Target, a Rap1a immunity protein domain-containing protein from Devosia: MRGLTLTAVLLLVAPAGAEEPSAWQQQKCALYANAWARALDSIGSDDINYNFLATNENFIASGCTEQIAICPRSTQERDIADLLTLVMMNEGSASTFLPFRCSTD

Starting binder, a nanobody: QVQLAESGGGLVQPGGSLRLSCSASGGTFDDLIFGWYRQAPGKQRELVASISPAGSKFTNYADSVKGRFTISRDNVEKRVYLEMNNLKPEDTAVYYCNAAYDGRLYWGQGTQVTVSS

The predicted pose of the binder on its target:
């Protein structure tokens, strides 16, 4: 561990007003991924299009930074999208963080 | 099971005001996140406003309603409100109260708001 109090990369500066921008982005994506997993467990996935699932998981895998449009269409997809929107905005996320848009086909 | 019921909808002229109310029962009110959604004919439902659990300070609004709508909660009476001012025809929709807790989402039945002269 000797050369590595390096946290220089990880945590140069701290908390709510002092967290690094990349730390907050990582936290938002972790919160989103957790909410996604809980939503699938609770709401179910019987009527979820494979593309909706895959695109959501790709969004998470990108660190929630990809500008993608995920258009919820089925009742379960809309309920998942609404739940994630409500939960993430309650955590202080801007609405623009969320990928749910139906502006183009 | 959380049960939600909306009231306060109606017909109003452009520029008018309405106050929607949502009563909640069957759960721990203070732990719920509440939202107001609306759905206009032929449109997808959209989040209008949200308010965090009791003891938190977060409220959020859709850009289209900022400065005109106010969400609030009364933790004693177990009600959530949406005060709507300077109403416009595009605000015409069914308004739904909803609540979220621990991966579960609860919906009310909706109340119609119509903004027309």
């Amino acid at each position: 561990m000797r050369g590595l109090t390096l946290t220089a990369v990880l945590l140069l500066v701290a908390p709510a007003g002092a967290e690094e921008p990349s730390a907050w982005q990582q936290q938002k994506c972790a919160l989103y991924a957790n909410a996604w997993a809980r939503a699938l467990d609770s709401i179910g996935s019987d009527d979820i299009n494979y593309n909706f699932l895959a695109t959501n998981e790709n969004f998470i895998a990108s660190g929630c930074t990809e500008q993608i449009a995920i258009c919820p269409r089925s009742t379960q997809e809309r309920d998942i999208a609404d739940l994630l929107t409500l939960v993430m905005m309650n955590e202080g996320s801007a609405s623009t963080f969320l990928p749910f848009r139906c502006s183009t086909d | 099971q959380v049960q939600l019921a909306e009231s306060g909808g109606g017909l109003v002229q452009p520029g008018g005001s309405l106050r929607l109310s949502c009563s909640a029962s069957g759960g721990t009110f203070d732990d719920l996140i509440f939202g107001w959604y609306r759905q206009a004919p032929g449109k997808q439902r959209e989040l209008v406003a949200s308010i965090s659990p009791a003891g938190s300070k977060f409220t959020n609004y859709a850009d289209s309603v900022k400065g005109r709508f106010t969400i609030s909660r009364d933790n004693v009476e177990k009600r959530v409100y949406l005060e709507m001012n300077n109403l416009k025809p595009e605000d015409t929709a069914v308004y739904y109260c909803n609540a979220a807790y621990d991966g579960r989402l609860y919906w009310g039945q909706g109340t119609q708001v119509t903004v027309s002269s």

The site is mostly helical. Target D79 and D82 form an acidic patch that pairs with binder R45, while target L83, L86 and M89 offer a hydrophobic surface to binder I33, L47 and L105, with polar target N90 alongside. The binder's CDR3 loop also reaches target R38 and S42.

All structures and outcomes here are computed, and none comes from a binding measurement. Residues are numbered sequentially along each chain, not by an antibody scheme. Each candidate is built on, and compared with, the best design so far, called the incumbent.

## Candidate 1

What do S52N in the binder's CDR2 and L105V in its CDR3 do together?

Prediction: They are expected to hurt greatly, and neither is kept. Binder L105 lies against target D79, D82 and L83, while binder S52 only grazes target N90. The candidate cannot be placed reliably on the target. Valine may be too short to replace leucine, but either substitution could be responsible.

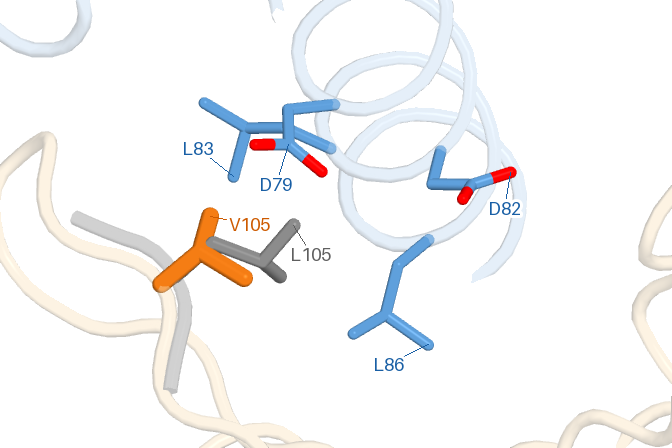
L105V is overlaid on the earlier pose near target D79, D82, L83 and L86, with the old side chain gray, the new one orange and target residues blue. Only one of the repeated predictions is pictured each time, with dashes for its possible hydrogen bonds; the text follows the consensus of the predictions, so the two can differ.

## Candidate 2

How does L32M in CDR1 fare?

Prediction: It underperforms in silico, so L32 stays. This leucine has no consistent contact with the target, yet methionine leaves the binding geometry uncertain. The contacts do not explain the loss.

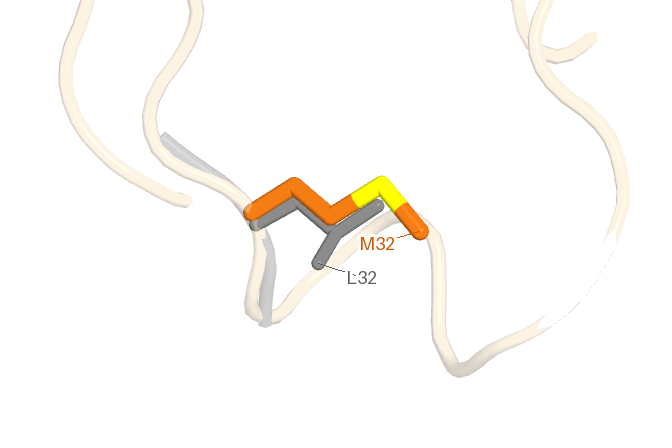
L32M is shown with no target residue close enough to draw.

## Candidate 3

What follows from pairing A100D and G103N in CDR3?

Prediction: Predicted affinity is much lower, and the incumbent stands. Binder A100 sits at the edge of target L83 and L86, and the backbone of binder G103 hydrogen-bonds to target S42. No dependable pose emerges for the pair. A charge beside two leucines is plausibly costly, though A100D is not tested alone.

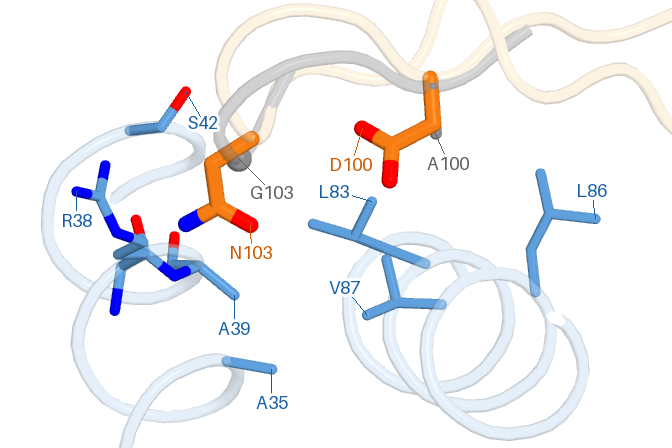
G103N and A100D are overlaid on the earlier pose near target R38, S42, L83 and L86.

## Candidate 4

What does G103W do on its own?

Prediction: Predicted binding is improved, and this becomes the incumbent. Tryptophan keeps glycine's backbone hydrogen bond to target S42 and adds packing against target A35, R38, L83 and V87. Its broad ring spans two helical segments, which apparently outweighs losing the salt bridge between binder D102 and target R38.

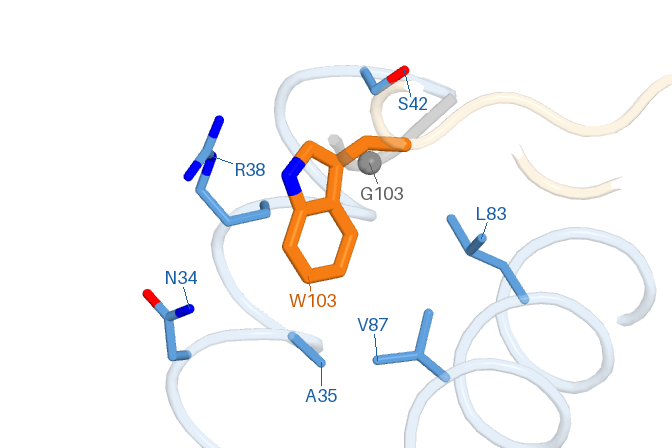
G103W is shown with target A35, R38, S42, L83 and V87.

## Candidate 5

What if P53S in CDR2 accompanies the reversal W103G?

Prediction: The predicted effect is negative, so both are dropped. Binder S53 forms hydrogen bonds with target N90, which proline hardly reaches, and binder D102 regains its salt bridge. Glycine still bonds to target S42 but gives up all the tryptophan's packing, the likelier cause given candidate 4.

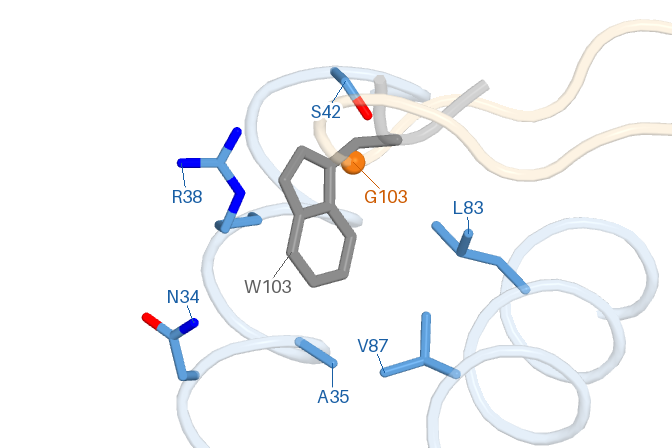
W103G is shown among target A35, R38, S42, L83 and V87.

## Candidate 6

How do the CDR1 neighbours F34Y and G35I perform?

Prediction: They underperform badly in silico and are discarded. Binder F34 and G35 each brush target L86, whereas the candidate has no trustworthy placement. Added bulk may disturb the nanobody's own packing, but the two effects cannot be separated.

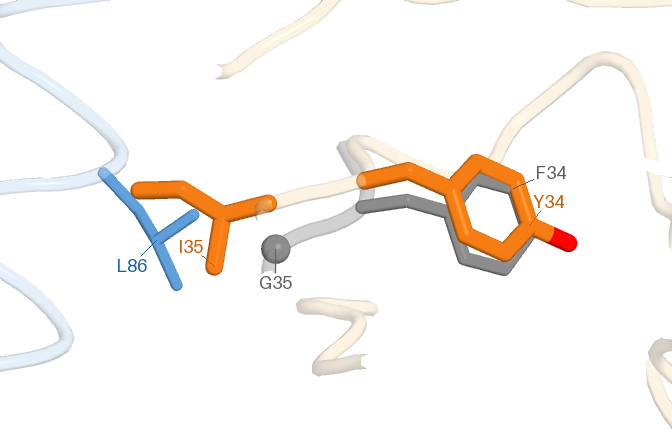
G35I and F34Y are shown beside target L86.

## Candidate 7

What happens with a different ring in CDR3, W103H?

Prediction: Predicted binding is sharply reduced, and W103 stays. Tryptophan covers target A35, R38, L83 and V87, while histidine yields no reliable complex. Its smaller, more polar ring probably suits this largely nonpolar surface poorly.

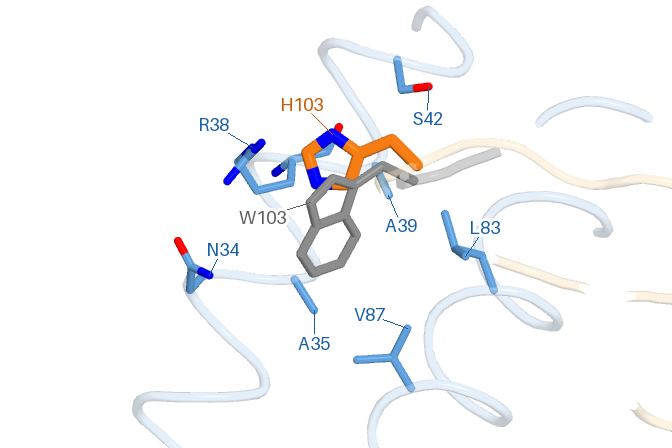
W103H is overlaid on the earlier pose near target A35, R38, S42, L83 and V87.

## Candidate 8

What comes of S50A in CDR2 with R104K in CDR3?

Prediction: The pair outperforms the incumbent in silico, and both are carried forward. Each position touches the target only lightly: binder 50 stays near target L86 but leaves M89, and binder 104 stays near target S42 but leaves L83. Elsewhere, binder N60 gains a hydrogen bond to the target S93 backbone, and binder R45 no longer sits close to the like charge of target R78. The benefit may be indirect, and neither substitution can claim it alone.

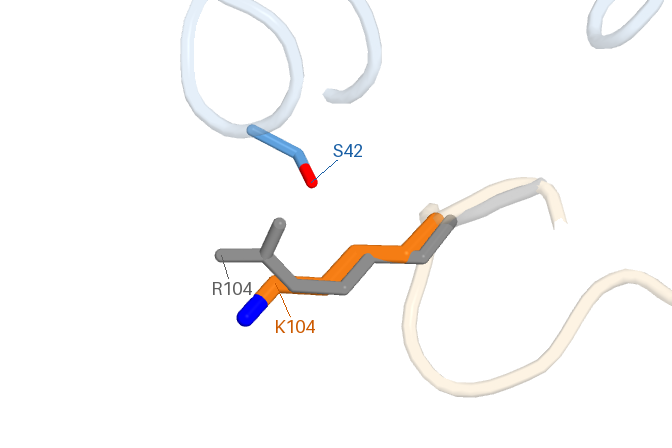
R104K is shown beside target S42.

## Candidate 9

How does the interface respond to L105Y in CDR3?

Prediction: The predicted effect is strongly negative, so leucine remains. Binder L105 rests against target D82 and L83, and with tyrosine the pose becomes uncertain. A long, rigid ring may not fit this space.

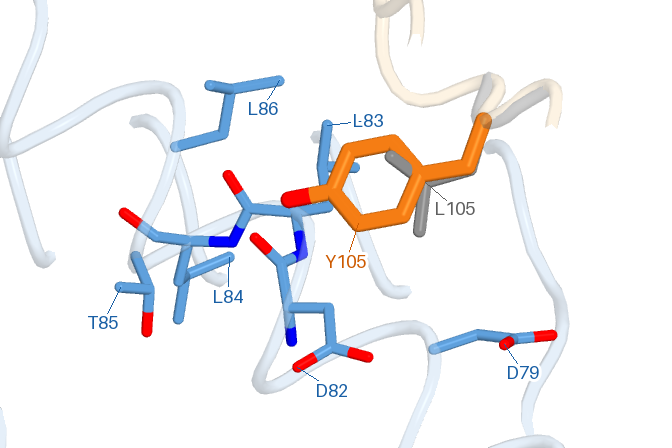
L105Y is overlaid on the earlier pose near target D79, D82, L83 and L86.

## Candidate 10

What is the effect of N98E plus A100M, both in CDR3?

Prediction: Predicted affinity is far lower, and neither is retained. Binder N98 skims target L86, and binder A100 skims target L83 and L86. The candidate finds no convincing pose. Charge or bulk beside these leucines could be the cause.

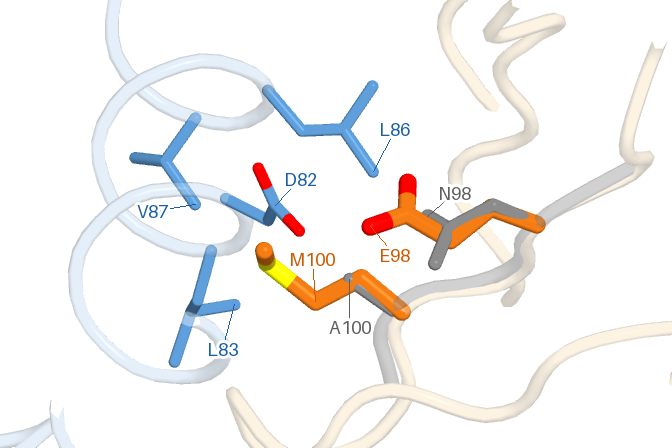
A100M and N98E are overlaid on the earlier pose near target D82, L83, L86 and V87.

## Candidate 11

How does the aliphatic substitution W103I compare?

Prediction: It is expected to hurt, and the incumbent holds. Isoleucine packs against target R38, S42 and L83, and binder D102 recovers its salt bridge. However, tryptophan's contacts with target A35 and V87 and its backbone hydrogen bond to S42 disappear. Reach and shape seem to matter as well as hydrophobicity.

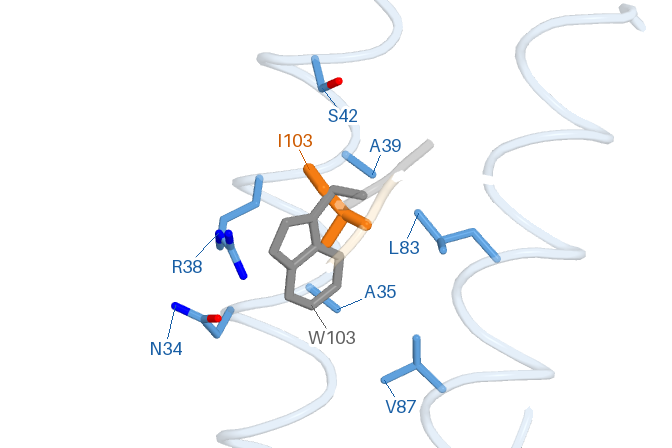
W103I is shown with target A35, R38, S42, L83 and V87.

## Candidate 12

What does S52I do in CDR2?

Prediction: Predicted binding is greatly reduced, so serine stays. In this incumbent, the backbone of binder S52 hydrogen-bonds to target N90. Isoleucine merely leans on N90, and binder F58 loses its packing against target N90 and G92. The branched side chain may shift how the loop meets the target.

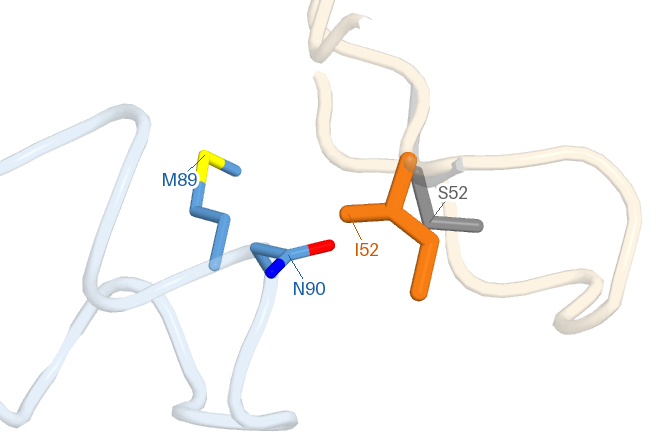
S52I is shown near target M89 and N90, with the old binder overlaid on the new pose.

## Candidate 13

Does I33P in CDR1 change the outcome?

Prediction: Predicted binding is essentially unchanged, and the incumbent keeps its place. Isoleucine packs against target L86 and N90, which proline only grazes. Binder Y37 gains a hydrogen bond to the target L86 backbone, perhaps compensating.

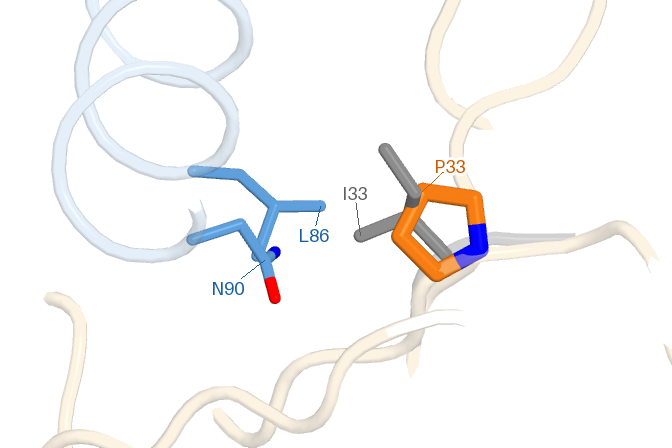
I33P is shown with target L86 and N90.

## Candidate 14

Where does L105F in CDR3 leave the design?

Prediction: It underperforms by a wide margin in silico and is set aside. Leucine's packing against target D82 and L83 gives way to an unreliable pose. Since phenylalanine lacks tyrosine's hydroxyl, the ring's size or shape is the likely problem in both.

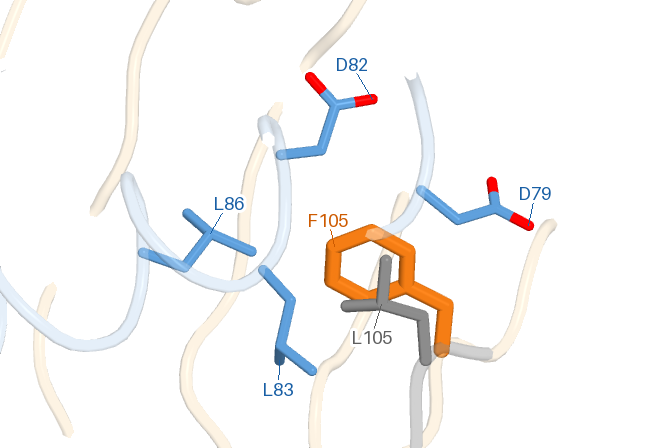
L105F is shown with target D79, D82, L83 and L86.

## Candidate 15

What does W103G do alone, with binder A50 and K104 in place?

Prediction: Predicted affinity is much lower, and tryptophan is retained. Its packing against target A35, R38 and V87 and its hydrogen bond to S42 vanish, leaving glycine faintly touching target M89. Binder L47, F58 and N60 also lose contacts, suggesting that the whole nanobody shifts.

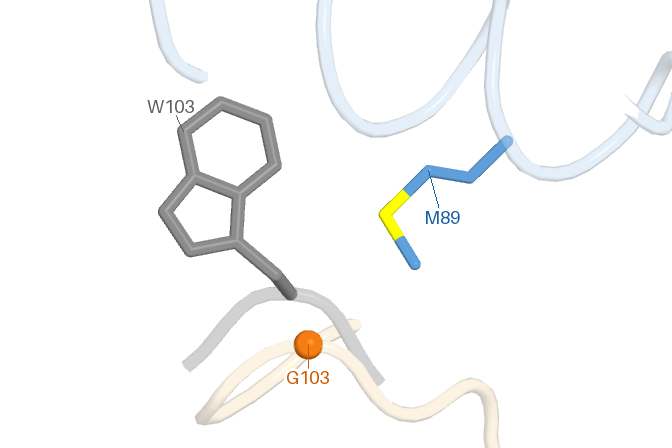
W103G is shown near target M89, with the old binder overlaid on the new pose.

## Candidate 16

What results from P53Q and S56N together in CDR2?

Prediction: They are expected to help greatly, and this becomes the incumbent. Neither old residue contacts the target consistently. Binder Q53 now packs against target N90 and hydrogen-bonds to it through backbone and side chain, while binder N56 bonds to the N90 backbone. Amides both donate and accept hydrogen bonds, which likely suits this polar spot.

Binder A50, S52 and A100 also gain packing against target M89, N90 and L86 respectively, although binder Y37 and L47 lose contacts. The credit belongs to the pair.

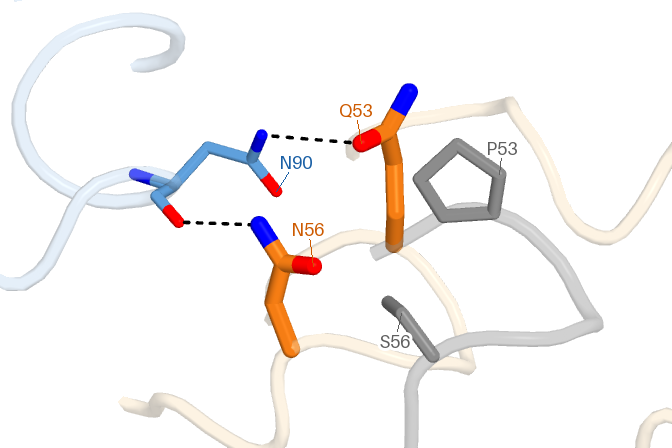
P53Q and S56N are shown with target N90.

## Candidate 17

How do N56V and F58W fare in the same loop?

Prediction: The predicted effect is strongly negative, and both are rejected. Valine cannot make binder N56's side-chain hydrogen bond to the target N90 backbone. Binder F58 lies on target E91 and G92, whereas W58 packs against M89 and N90 and bonds to their backbones. Binder L47 gains packing, but A50 and S52 lose theirs. The new contacts apparently fail to offset the losses, and either substitution may be to blame.

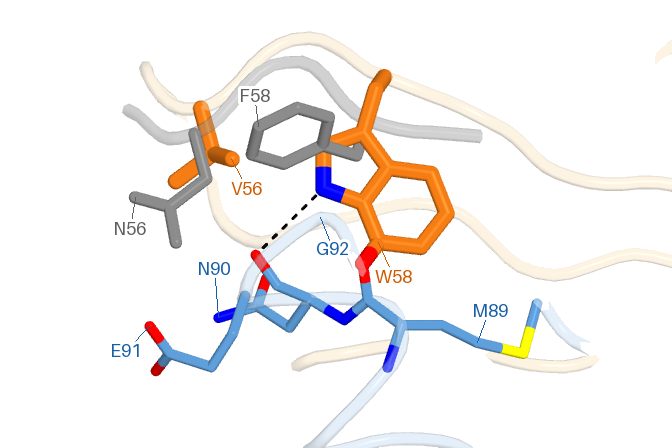
F58W and N56V are shown with target M89, N90, E91 and G92.

## Candidate 18

With binder Q53 and N56 present, what does W103G do?

Prediction: Predicted binding is severely reduced, so W103 stays. Glycine preserves the backbone hydrogen bond to target S42 but loses the packing against A35, R38 and V87. Binder Y37 and L47 regain contacts, while binder S52 loses its packing and Q53 its hydrogen bonds at target N90. Tryptophan may therefore support the pose that lets CDR2 engage.

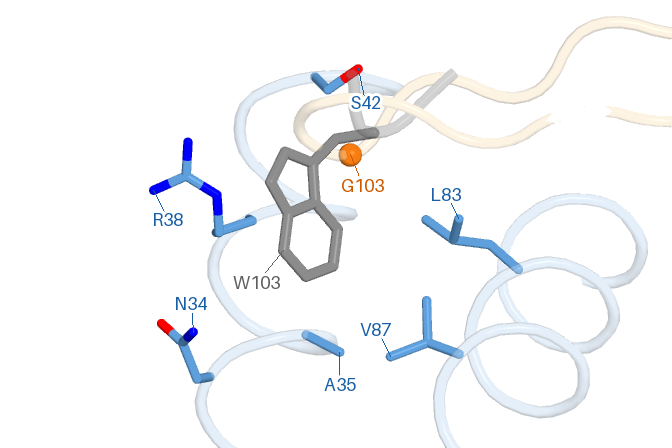
W103G is shown beside target A35, R38, S42, L83 and V87.

## The resulting design

Candidate 16 is the best overall, with far higher predicted affinity than the start. It carries S50A, P53Q, S56N, G103W and R104K.

Final sequence: QVQLAESGGGLVQPGGSLRLSCSASGGTFDDLIFGWYRQAPGKQRELVAAISQAGNKFTNYADSVKGRFTISRDNVEKRVYLEMNNLKPEDTAVYYCNAAYDWKLYWGQGTQVTVSS

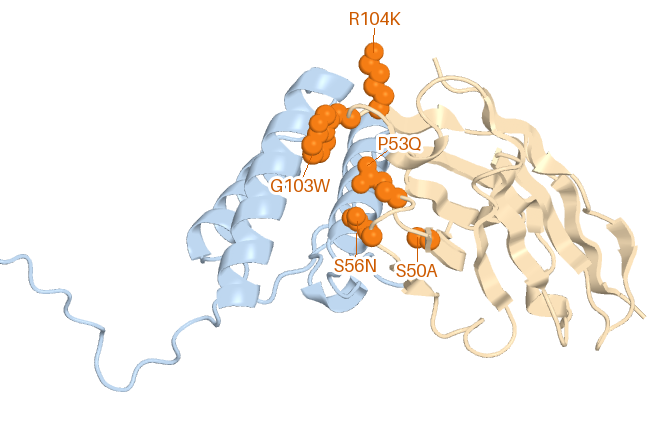
The whole final complex shows the target in pale blue and the binder in pale orange, with side chains that differ from the start as orange spheres.

## What this target wants

The predictions favor a large, mostly nonpolar ring at binder 103, lying across target A35, R38 and V87. Tryptophan outperforms glycine, histidine and isoleucine there. At binder 105 they favor leucine against target D79, D82 and L83, where binder R45, never varied, supplies salt bridges to the aspartates.

Around target N90, they favor a small residue at binder 52 and the hydrogen-bonding amides Q53 and N56 together, with binder F58 resting on target E91 and G92. Binder A50 and K104 are also favored as a pair, and position 33 tolerates proline.

The models argue against aromatic rings at binder 105, isoleucine at 52 and methionine at 32. Less certainly, because the substitutions come in pairs, they also discourage added bulk or negative charge among binder 34, 35, 98 and 100, which border target L86.